User: The target is a (2Fe-2S)-binding protein from a Deltaproteobacteria bacterium.

Target sequence: MPVRFHFPDGQECEVESYSQLNLLAHAQIAERSVQSRCGGHRECGTCRVRIESGKVNEPSAEELELLHRAGAAPGMRLACQVFPESADPAGQPVVVRVPGEKFVDARGKSRR

Starting nanobody, numbered sequentially along the chain: QVQLVESGGGSVQAGGSLRLSCAASGVNFRIVFVGWFRQAPGKQREFVAAIIVRGGSTYYADSVKGRFTITRDNAKNTMYLQMDSLKPEDTAVYYCNAVFKKSSGRHSNYWGQGTQVTVSS

Predicted structure:
Amino acid sequence: MPVRFHFPDGQECEVESYSQLNLLAHAQIAERSVQSRCGGHRECGTCRVRIESGKVNEPSAEELELLHRAGAAPGMRLACQVFPESADPAGQPVVVRVPGEKFVDARGKSRR
Amino acid sequence: QVQLVESGGGSVQAGGSLRLSCAASGVNFRIVFVGWFRQAPGKQREFVAAIIVRGGSTYYADSVKGRFTITRDNAKNTMYLQMDSLKPEDTAVYYCNAVFKKSSGRHSNYWGQGTQVTVSS
Repeated sequence: MPVRFHFPDGQECEVESYSQLNLLAHAQIAERSVQSRCGGHRECGTCRVRIESGKVNEPSAEELELLHRAGAAPGMRLACQVFPESADPAGQPVVVRVPGEKFVDARGKSRR
Repeated sequence: QVQLVESGGGSVQAGGSLRLSCAASGVNFRIVFVGWFRQAPGKQREFVAAIIVRGGSTYYADSVKGRFTITRDNAKNTMYLQMDSLKPEDTAVYYCNAVFKKSSGRHSNYWGQGTQVTVSS
């Protein structure tokens, strides 16, 4: 089961899924960037992506709070907090859409 | 053609240490990821540790954090898994997995043959 990324430049890439690695790590394996000002520590809210299909972990309360504080659109996830699920070995690819928008670091500021 | 060869397995008493090696050889590919996996009899293969070559980020399964360390020797094109404070539940065949990038932008995934680690109580 792969992770498939759709980037704003129209390029796609696939990497084999590793359920213990987050989507930032998968993008790094594909040698493509997903923005993350804090380096994947669930602090900045800038690593926003959309999961279009495939099985991933449910968001924690902490992830949801940060997304809300950062003003993220409904349905977005933080790539540093998303892991492909290994419980569905015959399942669909995890399809990830990477937005083209640059996001403002949410650390030390109130919700916009 | 890329080949991955694991070595360094063996038998050790609980509390002991082992260092596994994963040596890559072959043609003009660039290594982008190396991971270690293990499989005990009757169980599914599980993730142990990984390193992403660009940037050097490391990842560990919770069951091995603080006890295992993955490192890389660029000069020898070799990856190491240092395993300290070994426990009987670490007994398994350990497999090296690597992702290589071709100049075409495609990724190729390779597995080694495995090396046995046995930890006696």

All structures and binding changes here are computed predictions, not laboratory measurements.

For the first trial, true or false: the nanobody mutation F33Y changes binding very little.

Model: False; predicted binding deteriorates. F33, in CDR1, rests against the target's Y18, L21 and I29, whereas the tyrosine variant has no reliable pose. The added hydroxyl may be hard to accommodate on this largely hydrophobic patch. The starting sequence remains the working design.

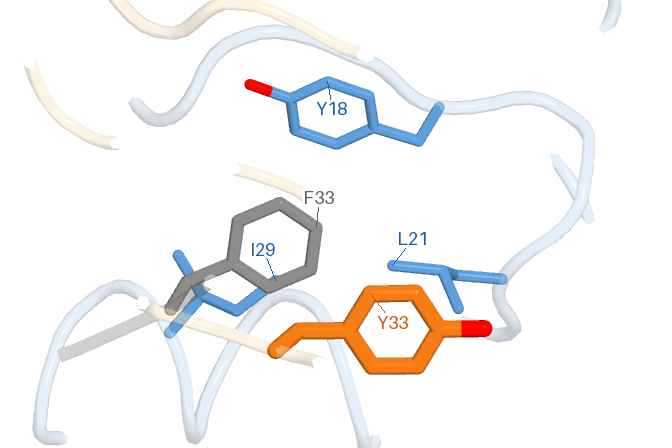
F33Y beside target Y18, L21 and I29, with the old side chain gray, the new one orange and target residues blue. Each close-up shows one of several predicted models, with close polar atoms joined by dashes; only those that persist from model to model count as bonds in the text.

User: Is there any binding benefit from N97K?

Model: None; it is a predicted liability and is dropped. N97, in CDR3, hydrogen-bonds to target Y18. Lysine finds no lasting partner, and the binder's N109 also loses its bond to Y18. A long, charged side chain probably fits poorly where the short amide sits.

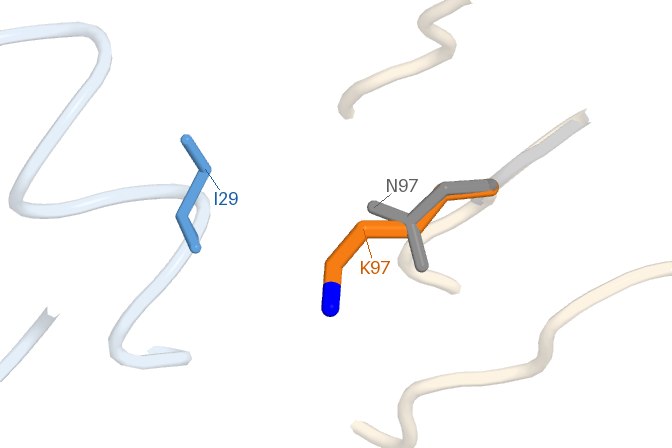
N97K near target I29, with the old binder laid onto the new pose.

User: Predict the effect of F33G/S57D on complex formation.

Model: It is predicted to be strongly disfavoured, so neither mutation stays. Glycine removes the ring covering target Y18, L21 and I29, while aspartate adds a charge in CDR2 where serine only grazes target Q28. No dependable pose emerges. Losing the ring is a plausible cause, but the two effects cannot be separated.

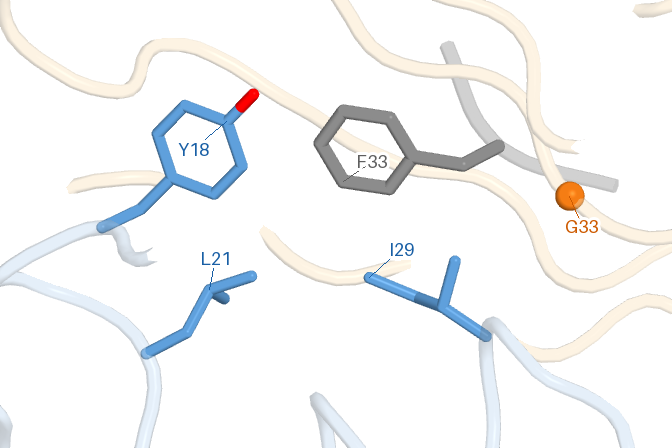
F33G with target Y18, L21 and I29.

User: True or false: G105L makes little difference against the working design.

Model: False; predicted binding improves, and G105L joins the working design. This CDR3 glycine has no stable contact, whereas leucine lies against target Q11. The binder's R54, H107 and N109 also gain packing on target E31, V15 and E16 respectively, though its Y59 leaves target A25. Replacing a flexible glycine may help settle the loop.

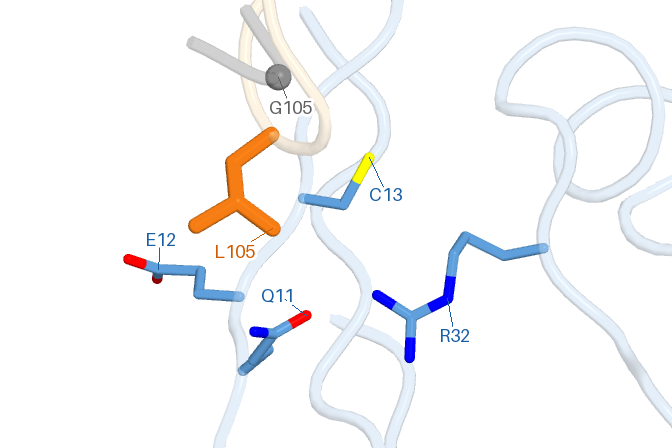
G105L with target Q11, E12, C13 and R32, the old binder laid onto the new pose.

User: Does H107M/N109S bring any benefit?

Model: Yes, a predicted benefit, and both CDR3 mutations are carried forward. H107 hydrogen-bonds to the target's E14 backbone and touches its V15 and A30; methionine keeps only the A30 contact. N109 packs against target E16 and bonds to Y18, while serine bonds to E16 instead. The binder's V32 also gains target I29. These contacts do not clearly explain the gain, and neither mutation can be credited alone.

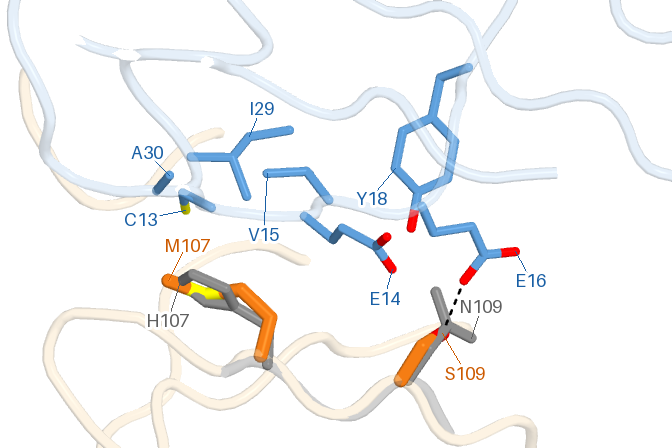
H107M/N109S with target E14, V15, E16, Y18 and A30.

User: What should R54A do to complex formation?

Model: It is predicted to leave it essentially unaffected, so the working design keeps R54. This CDR2 arginine lies against target E31 and hydrogen-bonds to its backbone, while alanine merely brushes target Q28. The arginine's contacts appear dispensable, perhaps because other binder residues already engage E31.

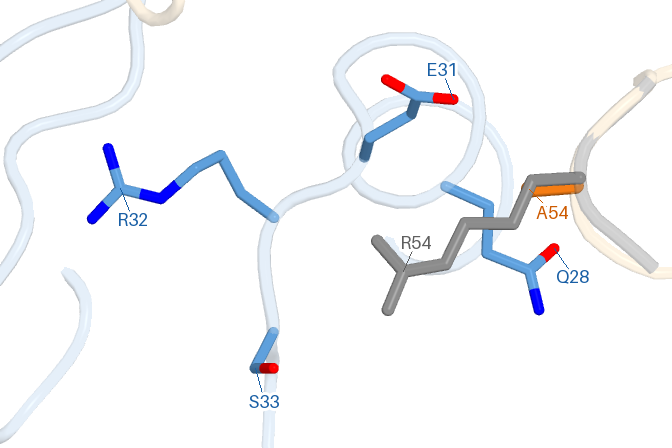
R54A with target Q28, E31, R32 and S33.

User: True or false: K101L/M107T barely changes binding.

Model: True, as predicted, and the pair is not adopted. K101, in CDR3, forms a salt bridge with target E31 and a hydrogen bond to the target's A30 backbone; leucine only packs against E31. T107 retains methionine's contact with A30 and adds a bond to the target's E14 backbone. Either both changes are mild or they offset each other.

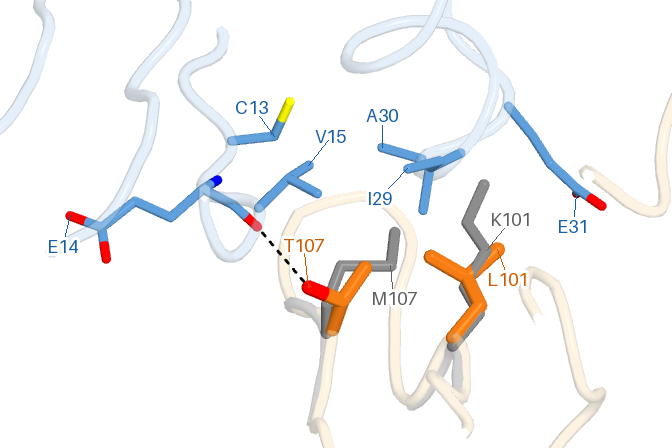
K101L/M107T with target E14, A30 and E31.

User: Is anything gained from R54H/K101H?

Model: No, the pair is a predicted liability and is set aside. H54 only skims target Q28 and H101 hardly reaches target E31, so both backbone hydrogen bonds and the lysine's salt bridge disappear. Each original residue has been replaced before without harm, which suggests that losing both matters, or that histidine fits poorly.

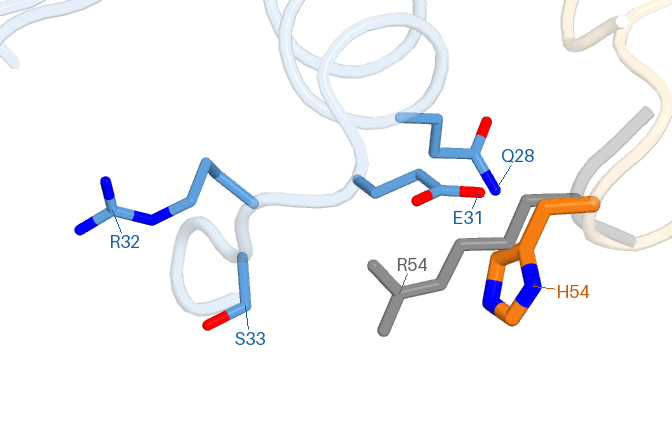
R54H with target Q28, E31, R32 and S33.

User: Predict how V32D/S109D affects the complex.

Model: Its formation is predicted to be heavily disfavoured, and the working design stands. The binder's V32, in CDR1, sits against target I29 and E31, and its S109 bonds to target E16. With the aspartates, no pose is trustworthy. Each would put a negative charge beside a target glutamate, so repulsion is a reasonable inference.

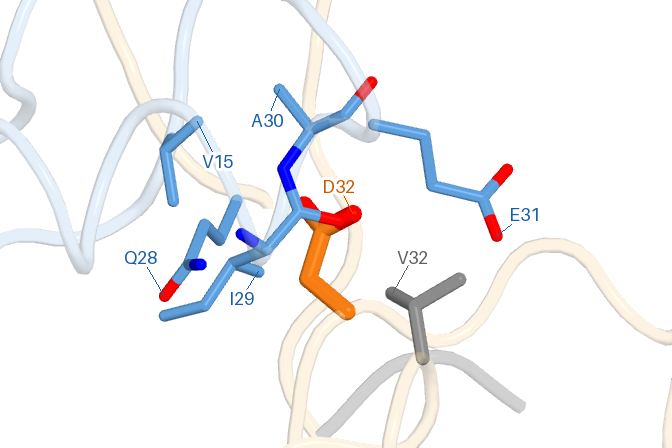
V32D near target I29, A30 and E31, with the variant laid onto the earlier design's pose.

User: True or false: R54L/S109K leaves binding much as it is.

Model: False; modelled binding weakens, and both are discarded. L54 still touches target E31 but loses the backbone bond. K109 replaces serine's hydrogen bond to target E16 with packing and a salt bridge. Meanwhile, the binder's L105 leaves target Q11 and its Y59 regains target A25. The longer lysine may shift the binder at a cost its charge pairing cannot repay.

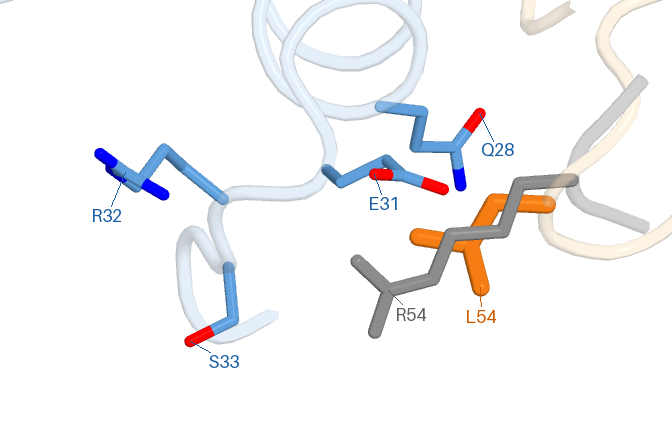
R54L with target Q28, E31, R32 and S33.

User: Any binding benefit from N97I/S109A?

Model: None; it is a severe predicted liability and goes no further. N97 bonds to target Y18 and S109 to target E16, and neither nonpolar side chain can do the same. The variant has no convincing pose. This stretch of the target probably needs polar partners, though the two losses are not separated.

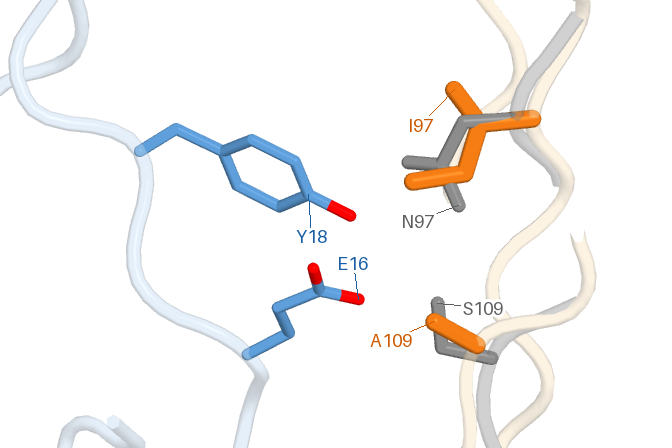
N97I/S109A with target E16 and Y18, the variant laid onto the earlier design's pose.

User: What is the expected effect of N97Y on complex formation?

Model: It is predicted to be strongly disfavoured, so N97 stays. Tyrosine keeps a hydrogen bond to target Y18, packs against it and adds a bond to target E16. However, the binder's S109 loses E16 and its L105 loses target Q11, while Y59 picks up target A25. The bulky ring seems to make its contacts at the expense of the rest of CDR3.

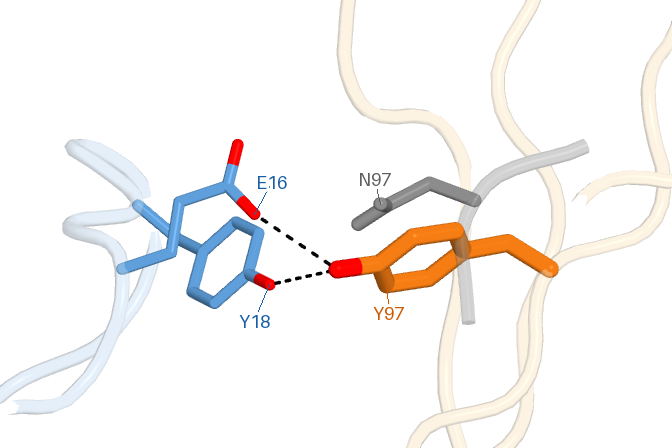
N97Y with target E16 and Y18.

User: True or false: L105G/M107T has little effect on binding.

Model: False; predicted binding declines, and the working design is unchanged. Glycine gives up leucine's contact with target Q11. T107 bonds to the target's E14 backbone but lacks methionine's packing on target A30. Since M107T is tolerated alongside K101L, and G105L helps alone, the return to glycine is the likelier cause.

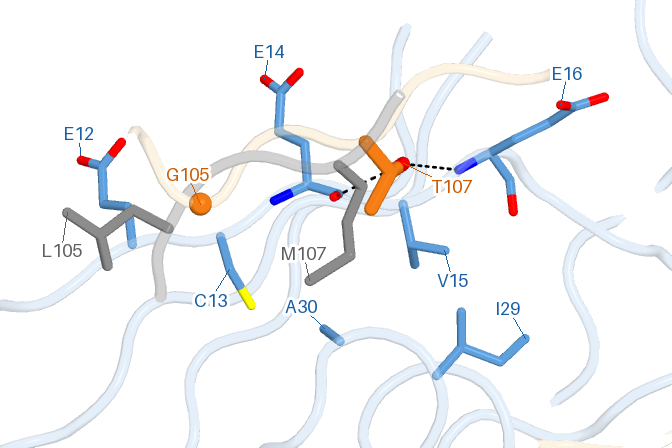
L105G/M107T with target E12, C13, E14 and A30.

User: Does S104T/S109K offer any benefit?

Model: No, it is a major predicted liability and is dropped. S104, in CDR3, has no steady partner, and threonine just grazes target C13 and R32. K109 trades serine's hydrogen bond for a salt bridge with target E16 and packs against E16 and Y18. Again the binder's L105 loses target Q11 as Y59 gains target A25. The repeated shift points to lysine, though threonine may contribute.

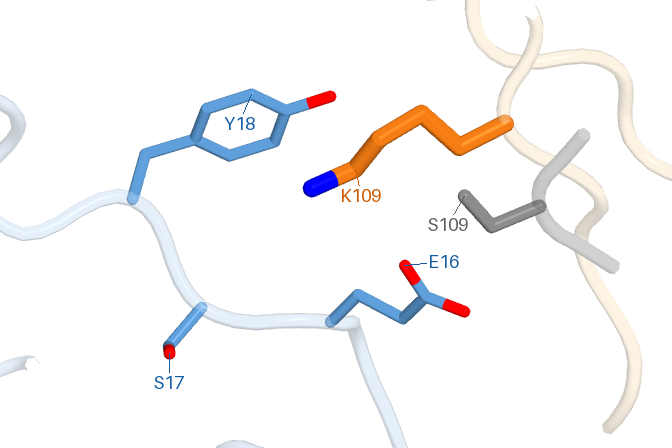
S109K with target E16, S17 and Y18.

User: Predict the outcome of R30K/L105F for the complex.

Model: Its formation is predicted to be about the same, so neither is kept. In CDR1, K30 preserves arginine's salt bridge with target E31 and adds packing there. F105 exchanges target Q11 for faint contact with E12, C13 and E14, and the binder's K101 loses its bond to the target's A30 backbone. Neither lost contact looks essential.

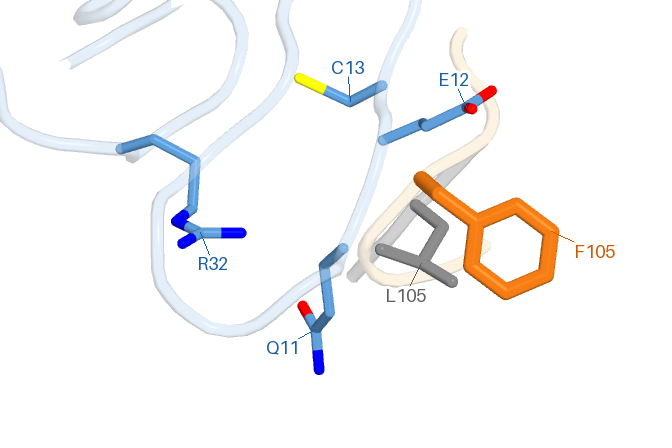
L105F with target Q11, E12, C13 and R32.

User: True or false: M107Y/S109R changes binding very little.

Model: False; predicted binding falls sharply, and the pair is discarded. Y107 keeps methionine's packing on target A30 and bonds to its backbone, while R109 forms a salt bridge with target E16 in place of serine's hydrogen bond. Yet the binder's V32 loses target I29, K101 its bond to target A30, and L105 target Q11, with only Y59 gaining target A25. The two larger side chains may crowd the loop out of position.

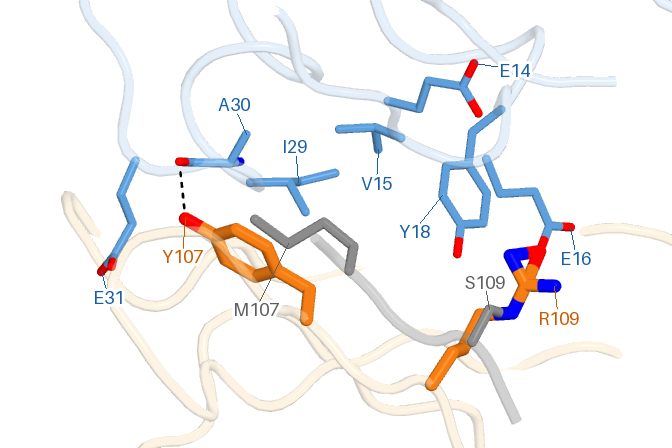
M107Y/S109R with target E16, Y18, A30 and E31.

User: Is there a benefit from F33L/V99A?

Model: None; a large loss is predicted, and the working design holds. L33 reaches target Y18 and I29 but misses L21, which phenylalanine covers. In CDR3, V99 lightly touches target Y18 and I29, and alanine brushes only Y18. Although the binder's Y59 gains target A25, shrinking both residues probably leaves the hydrophobic patch underfilled.

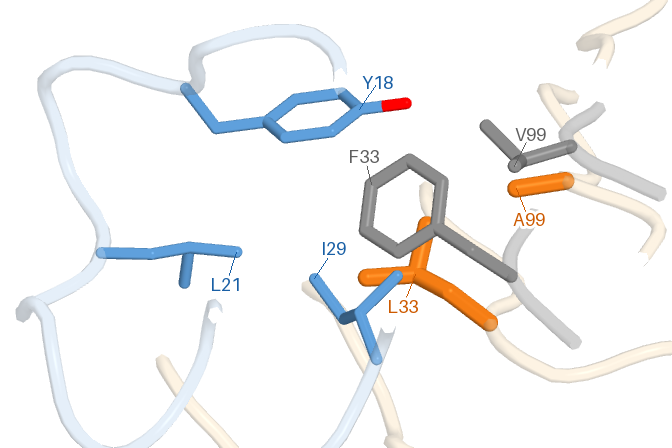
F33L/V99A with target Y18, L21 and I29.

User: How should L105S affect complex formation?

Model: It is predicted to leave it largely unaffected, and L105 stays. Serine loses target Q11 and barely reaches E12, C13 and E14. With both serine and phenylalanine tolerated, leucine's earlier advantage probably owes more to replacing glycine than to hydrophobic packing.

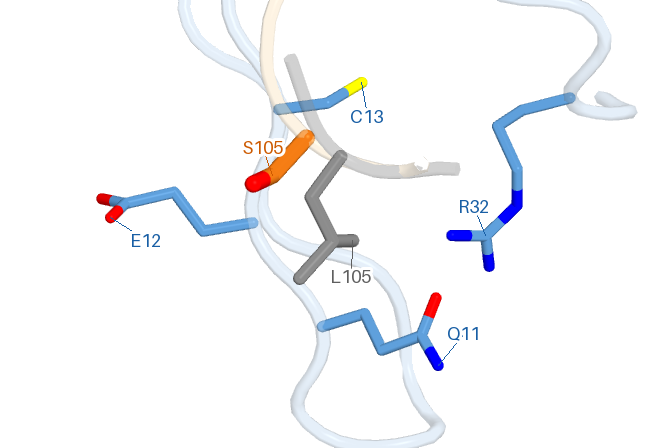
L105S with target Q11, E12, C13 and R32.

User: Which design is best overall?

Model: The one carrying G105L/H107M/N109S. It is predicted to bind far better than the start, with moderate confidence in its modelled interface.

Final sequence: QVQLVESGGGSVQAGGSLRLSCAASGVNFRIVFVGWFRQAPGKQREFVAAIIVRGGSTYYADSVKGRFTITRDNAKNTMYLQMDSLKPEDTAVYYCNAVFKKSSLRMSSYWGQGTQVTVSS

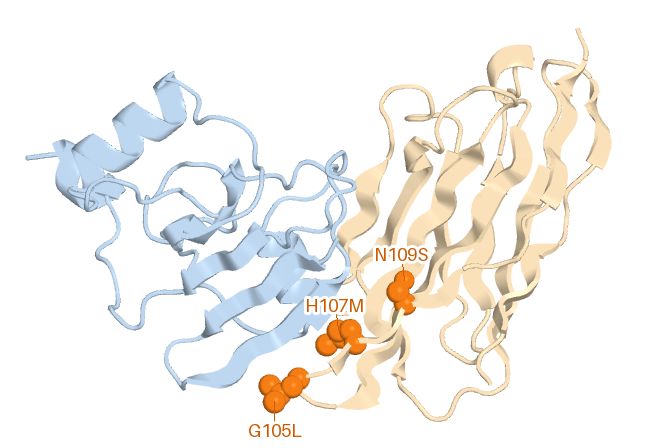
The final complex, with the target pale blue, the binder pale orange and side chains that differ from the start as orange spheres.

User: What does this target want from a binder?

Model: The predictions favour hydrophobic cover for target Y18, L21 and I29, centred on the binder's F33, where even tyrosine fares worse. The binder's V32, F37, F47, I52 and Y59 supply the surrounding packing, though most go untested. Small polar side chains suit the adjoining site, with N97 bonding to target Y18 and S109 to target E16.

Target E31 is met by the binder's R30, R54 and K101, with some slack: lysine at 30, alanine at 54 and leucine at 101 each appear in variants with little predicted change. Position 105 favours a residue other than glycine, and 107 accommodates methionine or, in one pairing, threonine against target A30.

The predictions argue against shrinking the hydrophobic core, placing aspartates beside the target's glutamates, or putting long or bulky side chains at 97 and 109, even when they add a hydrogen bond or salt bridge.